Sequence variants of a minibinder against a Caldanaerobacter spore coat protein

The target was a spore coat protein from Caldanaerobacter, possibly a single domain of it.

Target sequence: MCRVSCIFFIFMRILKLKLTKRRRRMMQLSTKELLYLDDILTMQQNMTKTLNDYATRCQDPQLKALCQNLANRCQNNFNSLIRHLS

Starting binder sequence: SPEDERSAKQYVAVISSIMGEIIDAAERRARRKGNKEALEDVAEMREAARRIVEELRKLNKEELRKVLQNFLEGLDSPQGLEDFAEILASL

Predicted complex (target, then binder):
Amino acid sequence: MCRVSCIFFIFMRILKLKLTKRRRRMMQLSTKELLYLDDILTMQQNMTKTLNDYATRCQDPQLKALCQNLANRCQNNFNSLIRHLS
Amino acid sequence: SPEDERSAKQYVAVISSIMGEIIDAAERRARRKGNKEALEDVAEMREAARRIVEELRKLNKEELRKVLQNFLEGLDSPQGLEDFAEILASL
């Protein structure tokens, strides 16, 4: 199946290569993983706010629906991560 | 049509904002860790994102909708989430 040519995967691959250098490190349950969780939560929260704002201002119904869908998924990711901390 | 061109610009703005939020998260972590090398890499990624936006402006509405749908599918996939977590863990 073709999923390698999408801009998202290309963007994430480039970012990963630039920032991870030579490491292909697996995530282990460690102090390091716990410390970066706050950064993930903040990103999900900011993404939710930004996409909801776009959904309010967009006139194209298909774009509005995509923004709402993505915002909802970011909110769900945030809620799921919070649950795992308790 | 003028409506389609206006809509295409909105698609580009949304895609650009998504890339910006991802890069902003990497920058915040790099600054908290005092990682100057990572900050330089983040700056390079911002420039790459600007060039991607320039290419996106060449696409029509239907092509841009597919790009955004691919972003949604990538963010919702186990592989996309793992890639993002690995990026943050490396900083």

All structures and binding effects described here were predicted by computation, and none was measured in an experiment.

In silico, the paired binder changes Gly74→Asn and Phe84→Met left affinity for the target about where it started. In helix 3, Asn74 rested against target Phe8, which the glycine had only grazed. In helix 4, Met84 kept the phenylalanine's contact with target Met43 but lost that with Ile40. A gain at one site may have offset a loss at the other, although neither change was tested alone. The starting design remained the current lead.

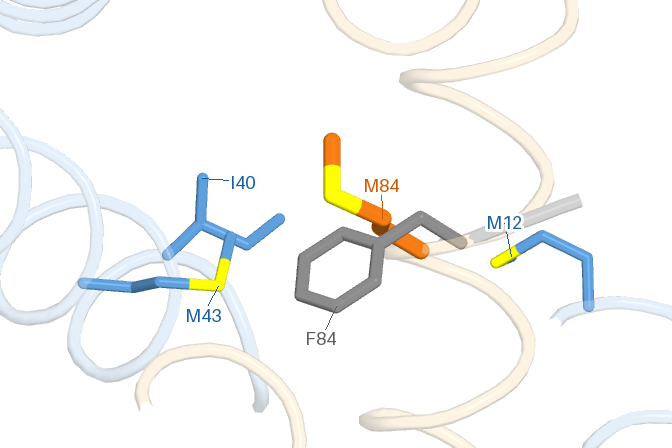
Phe84→Met beside target Met12, Ile40 and Met43, with the old side chain in gray, the new one in orange and target residues in blue. The close-ups each come from a single predicted structure, whose polar contacts are dashed; the discussion ignores those that don't recur across predictions.

The Asp76→Gly mutant was predicted to bind the target far more avidly than the current lead. Asp76, in helix 3, had packed against target Arg73 and formed a salt bridge with it, whereas glycine only brushed Arg73 and Asn77. Elsewhere, binder Gln10, Leu72 and Leu81 gained packing against target Cys58, Arg73 and Asn77, respectively, while binder Met45 lost target Phe11 and binder Glu86 lost its salt bridge to target Lys16. Removing the side chain may have let neighboring residues settle closer to the target, outweighing the lost charge pairs. This design became the current lead.

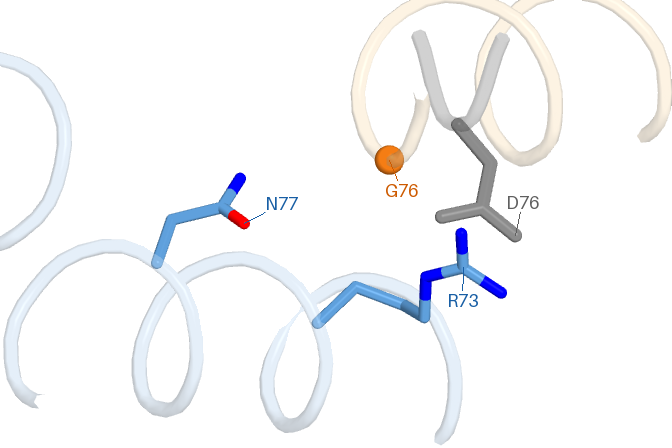
Asp76→Gly with target Arg73 and Asn77.

Within the binder, the Gly80→Tyr change increased predicted affinity for the target. The glycine, in helix 4, had made no stable contact. Tyrosine packed against target Phe8 and Met12 and formed a hydrogen bond with Gln44. Its ring probably filled vacant hydrophobic space while its hydroxyl suited the polar neighbor. Binder helix 3 also gained contacts, though helix 1 lost some with target Tyr54 and Cys58. The change was carried forward alongside Gly76.

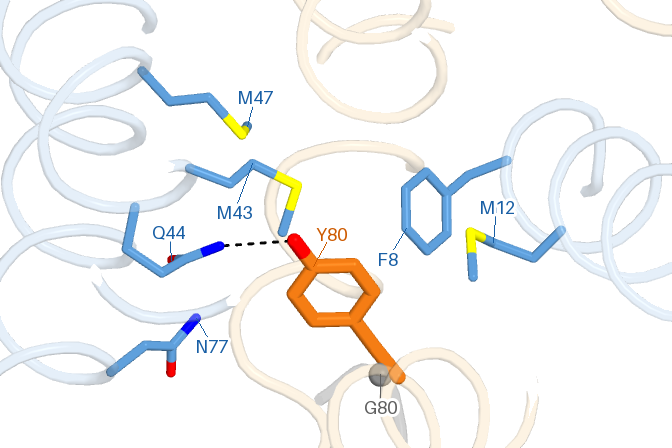
Gly80→Tyr among target Phe8, Met12, Met43, Gln44, Met47 and Asn77.

What Tyr11→Val did to modelled binding was weaken it greatly. Both side chains, in helix 1, lay against target Leu63, and the only contact lost was a hydrogen bond between the backbone of binder Leu72 and target Arg73. The contacts did not explain so large an effect. Valine may have covered less surface than the aromatic ring, or suited the helix less well. Tyr11 was retained.

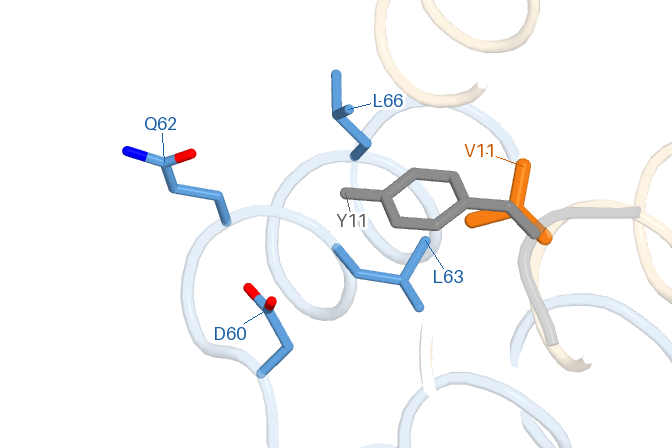
Tyr11→Val near target Asp60, Gln62, Leu63 and Leu66.

Following Met45→Ile and Phe84→Ile, the binder was predicted to bind the target more strongly. In helix 2, Ile45 kept the methionine's packing against target Leu15 and Lys18, gave up Phe11 and Ile14, and reached Leu19. In helix 4, Ile84 held on to target Met12, Ile40 and Met43 but lost Leu15. Binder Leu88 and Leu91 gained contact with target Asp39 and Leu19, respectively. Compact branched side chains may have fitted this hydrophobic surface better, but neither change could be credited separately. Both entered the current lead.

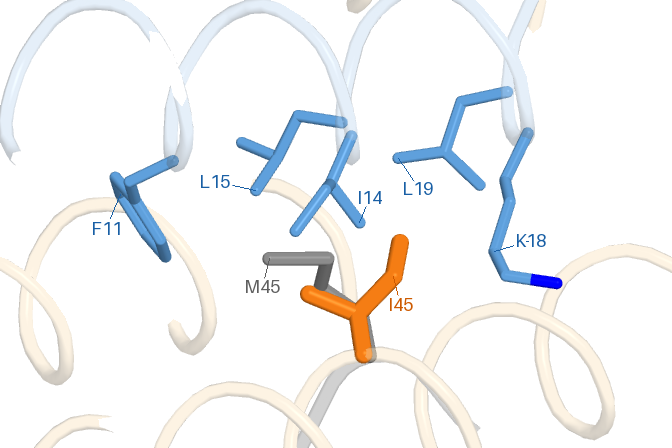
Met45→Ile with target Phe11, Ile14, Leu15, Lys18 and Leu19.

In silico, Lys66→Tyr had no appreciable effect on affinity. Lysine and tyrosine alike only skimmed target Val4 from this helix 3 position, so the aromatic ring apparently found little surface to bury. The change was not kept.

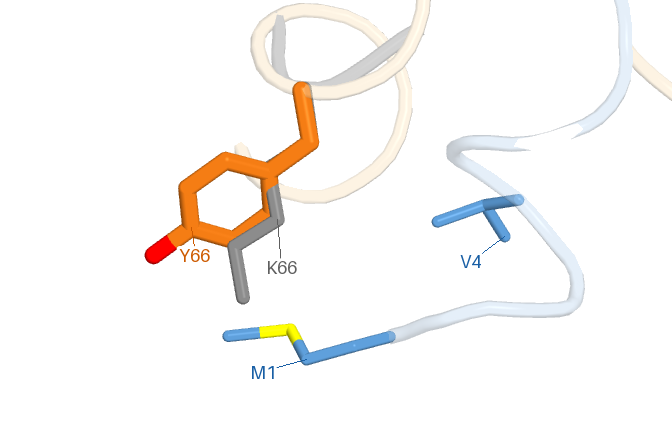
Lys66→Tyr with target Met1 and Val4.

The Asp41→Asn mutant was expected to bind much as the current lead did. Neutralizing this helix 2 residue removed its salt bridge with target Arg22, and binder Glu37 lost its own bridge to that arginine. The asparagine instead packed against target Lys18 and hydrogen-bonded to its backbone, which may have compensated. The current lead kept Asp41.

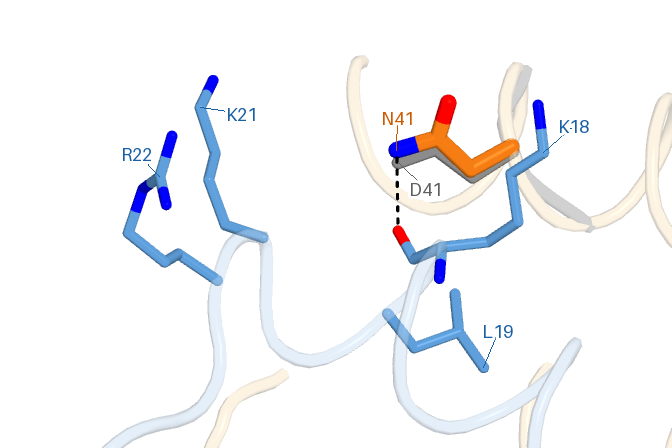
Asp41→Asn beside target Lys18, Leu19, Lys21 and Arg22.

Within the binder, the combined Gln10→Arg and Leu81→Lys changes did little to alter computed affinity. Gln10 in helix 1 had packed against target Cys58, and binder Leu81 in helix 4 against target Asn77. The arginine made only glancing contact with target Leu63, as did the lysine with Asn77. The original contacts therefore seemed to contribute little, and neither change was adopted.

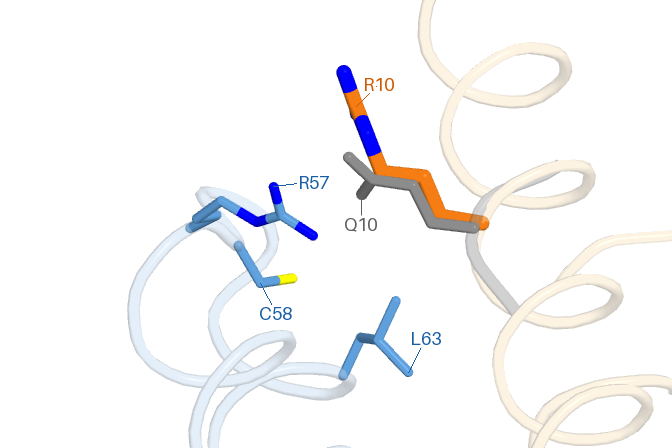
Gln10→Arg with target Arg57, Cys58 and Leu63.

The predicted effect of Ala85→Leu together with Leu88→Lys was to weaken binding. In helix 4, Ala85 had rested on target Tyr36, whereas the larger leucine met the target's Ile40 and Leu81. Lys88 stayed against target Ile40 but exchanged packing on Asp39 for a salt bridge with Asp38. Farther away, binder Arg29 and Glu37 lost their salt bridges to target Asp39 and Arg22, respectively. Added bulk, a charge beside hydrophobic surface, or both may have shifted the binder's seating. The pair was discarded.

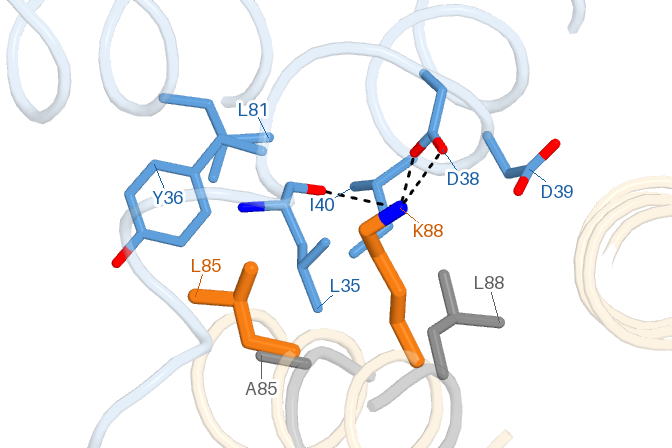
Ala85→Leu and Leu88→Lys among target Leu35, Tyr36, Asp38, Asp39, Ile40 and Leu81.

Following Gln10→Glu, modelled binding was about as strong as before. Glutamate, nearly identical in shape to glutamine, preserved the packing against target Cys58, and the backbone of binder Ala13 gained a hydrogen bond to target Tyr54. The new charge formed no salt bridge, which may explain the lack of benefit. Gln10 stayed in place.

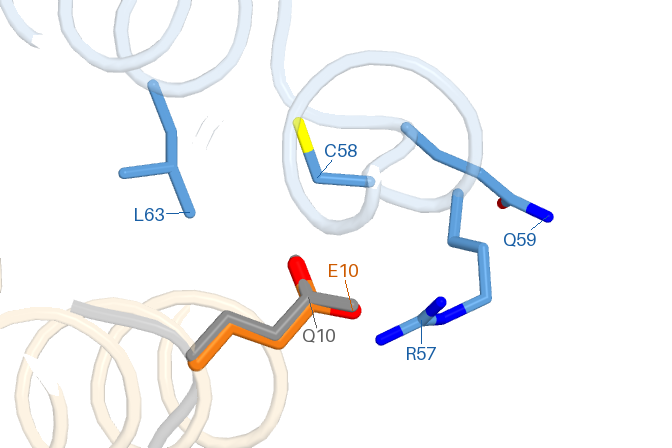
Gln10→Glu near target Arg57, Cys58, Gln59 and Leu63.

In silico, Ala13→Pro with Glu86→Asp left affinity essentially unchanged. In helix 1, proline kept the alanine's packing against target Tyr54 and added a hydrogen bond to it through the binder backbone. In helix 4, the shorter acid gave up a salt bridge with target Lys16 and contact with Thr20, pairing with Arg23 instead. Proline often strains a helix, but no net cost appeared in this combination. Neither change was carried forward.

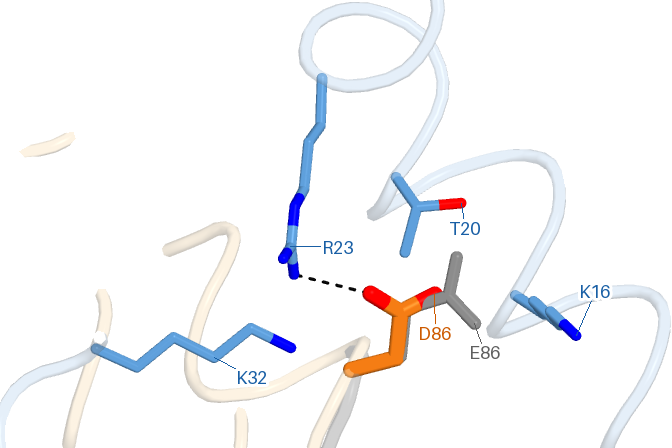
Glu86→Asp with target Lys16, Thr20, Arg23 and Lys32.

The Gln69→Glu mutant was predicted to bind about as avidly as the current lead. Both residues lay against target Leu66 from helix 3, and no other contact moved. That packing probably relied on the methylene groups the two side chains share. The current lead was unchanged.

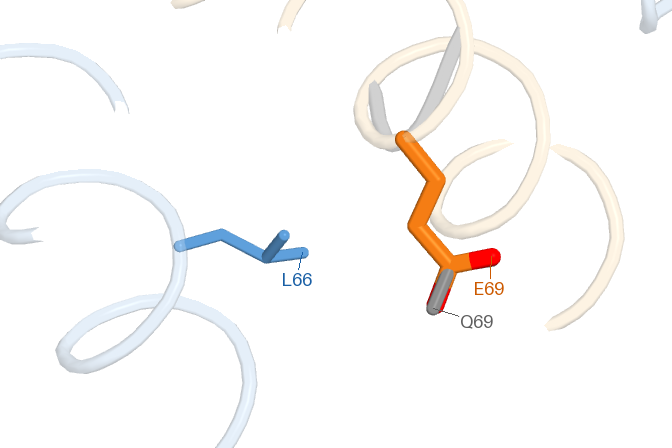
Gln69→Glu beside target Leu66.

Within the binder, the Leu81→Met change made no clear difference to computed affinity. Methionine took over the leucine's packing against target Asn77, consistent with an exchange between similarly sized hydrophobic residues. Binder Arg29 and Lys33 gained salt bridges with target Glu33, while binder Glu21 and Ala85 lost contact with target Asn46 and Tyr36, respectively. These shifts may have cancelled out, and the leucine was retained.

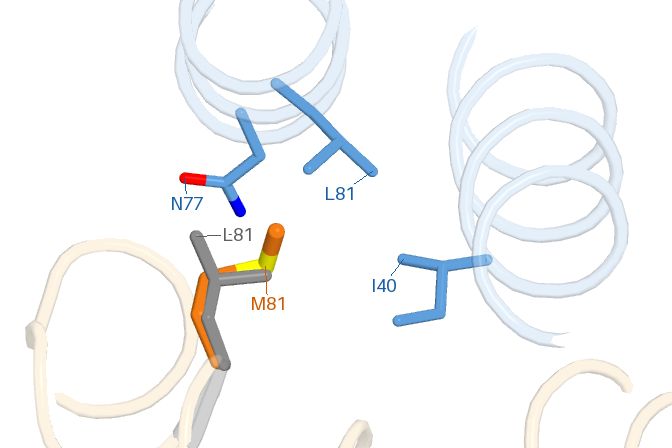
Binder Leu81→Met with the target's Ile40, Asn77 and Leu81.

What Leu68→Met did to predicted binding was leave it roughly as it was. From helix 3, methionine reached the same target residues as leucine, Leu66 and Leu70, although neighboring binder Gln69 lost its contact with Leu66. This nonpolar patch appeared to accept either side chain. The change was not adopted.

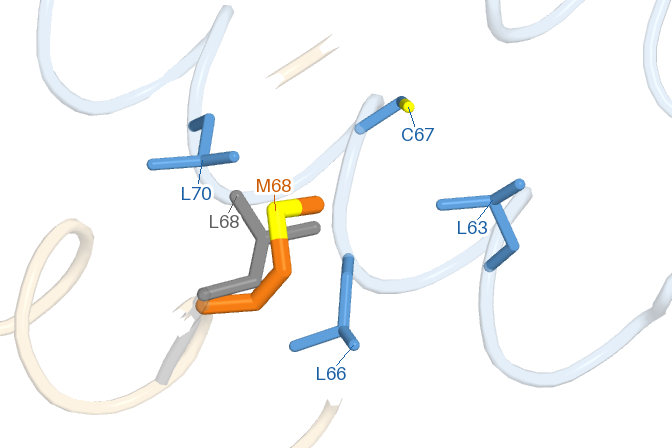
Leu68→Met among target Leu63, Leu66, Cys67 and Leu70.

Following Leu72→Ala, the binder was expected to hold the target about as strongly as before. Shortening this helix 3 side chain removed packing against target Asn69 and Arg73. Contact with target Leu70 survived, as did the hydrogen bond from the binder backbone to Arg73, and these may have been the more useful interactions. The current lead kept Leu72.

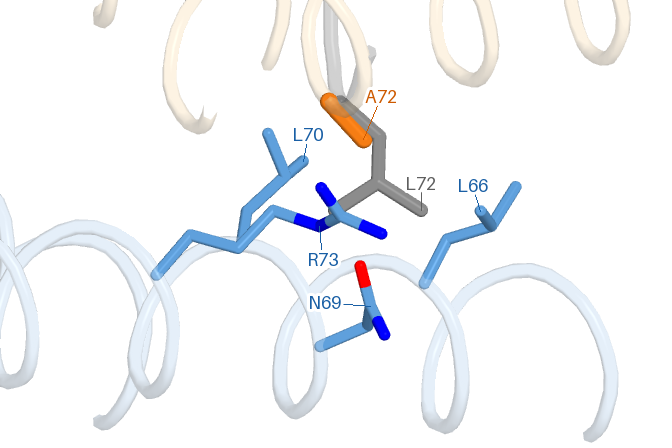
Leu72→Ala with target Leu66, Asn69, Leu70 and Arg73.

In silico, Lys66→Asn did not noticeably alter affinity. Like lysine and tyrosine before it, asparagine made only marginal contact with target Val4. Similar results for charged, aromatic and small polar residues suggested that the position lay at the fringe of the interface. Lys66 was retained.

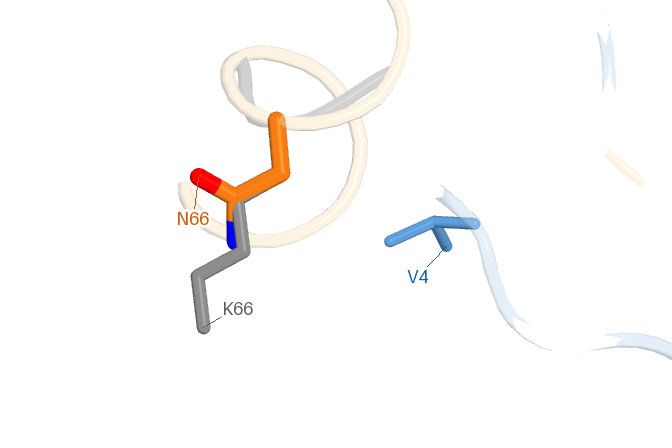
Lys66→Asn near target Val4.

The Glu63→Ile mutant was predicted to bind on a par with the current lead. In helix 3, isoleucine packed against target Val4, which glutamate had scarcely reached, and binder Ser17 regained a hydrogen bond to target Tyr54. The added hydrophobic contact was perhaps too peripheral to matter, and the change was not kept.

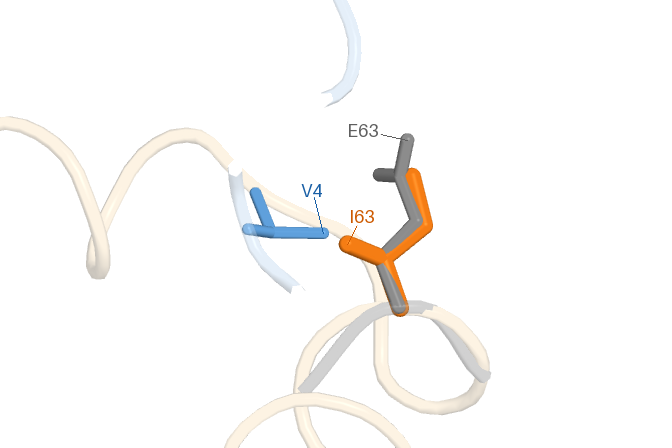
Glu63→Ile beside target Val4.

The best design overall carried Met45→Ile, Asp76→Gly, Gly80→Tyr and Phe84→Ile. It was predicted to bind far better than the starting design, and its interface was modelled with confidence.

Final binder sequence: SPEDERSAKQYVAVISSIMGEIIDAAERRARRKGNKEALEDVAEIREAARRIVEELRKLNKEELRKVLQNFLEGLGSPQYLEDIAEILASL

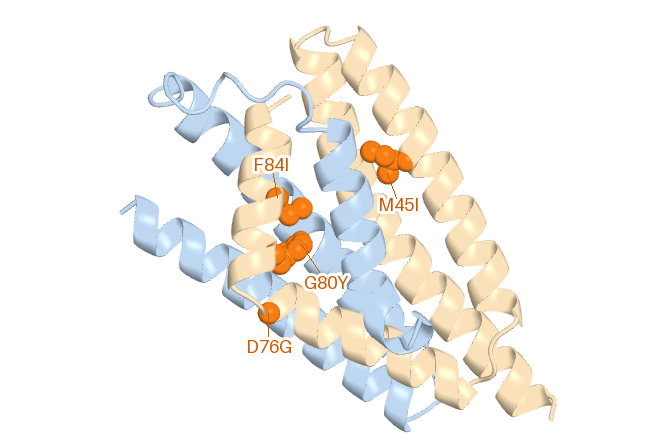
The whole final complex, with the target in pale blue, the binder in pale orange and the side chains that differ from the start as orange spheres.

Taken together, the predictions favored a broad, closely fitted hydrophobic interface. The clearest preferences were for glycine over aspartate at binder position 76, opposite target Arg73 and Asn77; tyrosine at 80, packing against target Phe8 and Met12 and hydrogen-bonding to Gln44; and tyrosine over valine at 11, against target Leu63. Isoleucines at 45 and 84 were favored as a pair, the former facing target Leu15 and Leu19 and the latter Met12, Ile40 and Met43. Binder Val14, Ile18, Met19, Ile22, Ile23, Phe71, Leu75 and Ile87 supplied further nonpolar packing. Binder Arg29 and Arg32 paired with target Asp39, and binder Glu44 and Asp83 with target Lys18 and Lys16. These supporting residues were never varied, so their importance was inferred from contacts alone.

The predictions argued against reducing Tyr11 to valine and against combining a bulkier leucine at 85 with a lysine at 88, where alanine and leucine, respectively, were preferred. They were largely indifferent to the changes tried at binder positions 10, 41, 63, 66, 68, 69, 72 and 81. New salt bridges were no reliable route to higher predicted affinity, and the favored designs appeared instead to match side-chain size and shape to the space the target offered.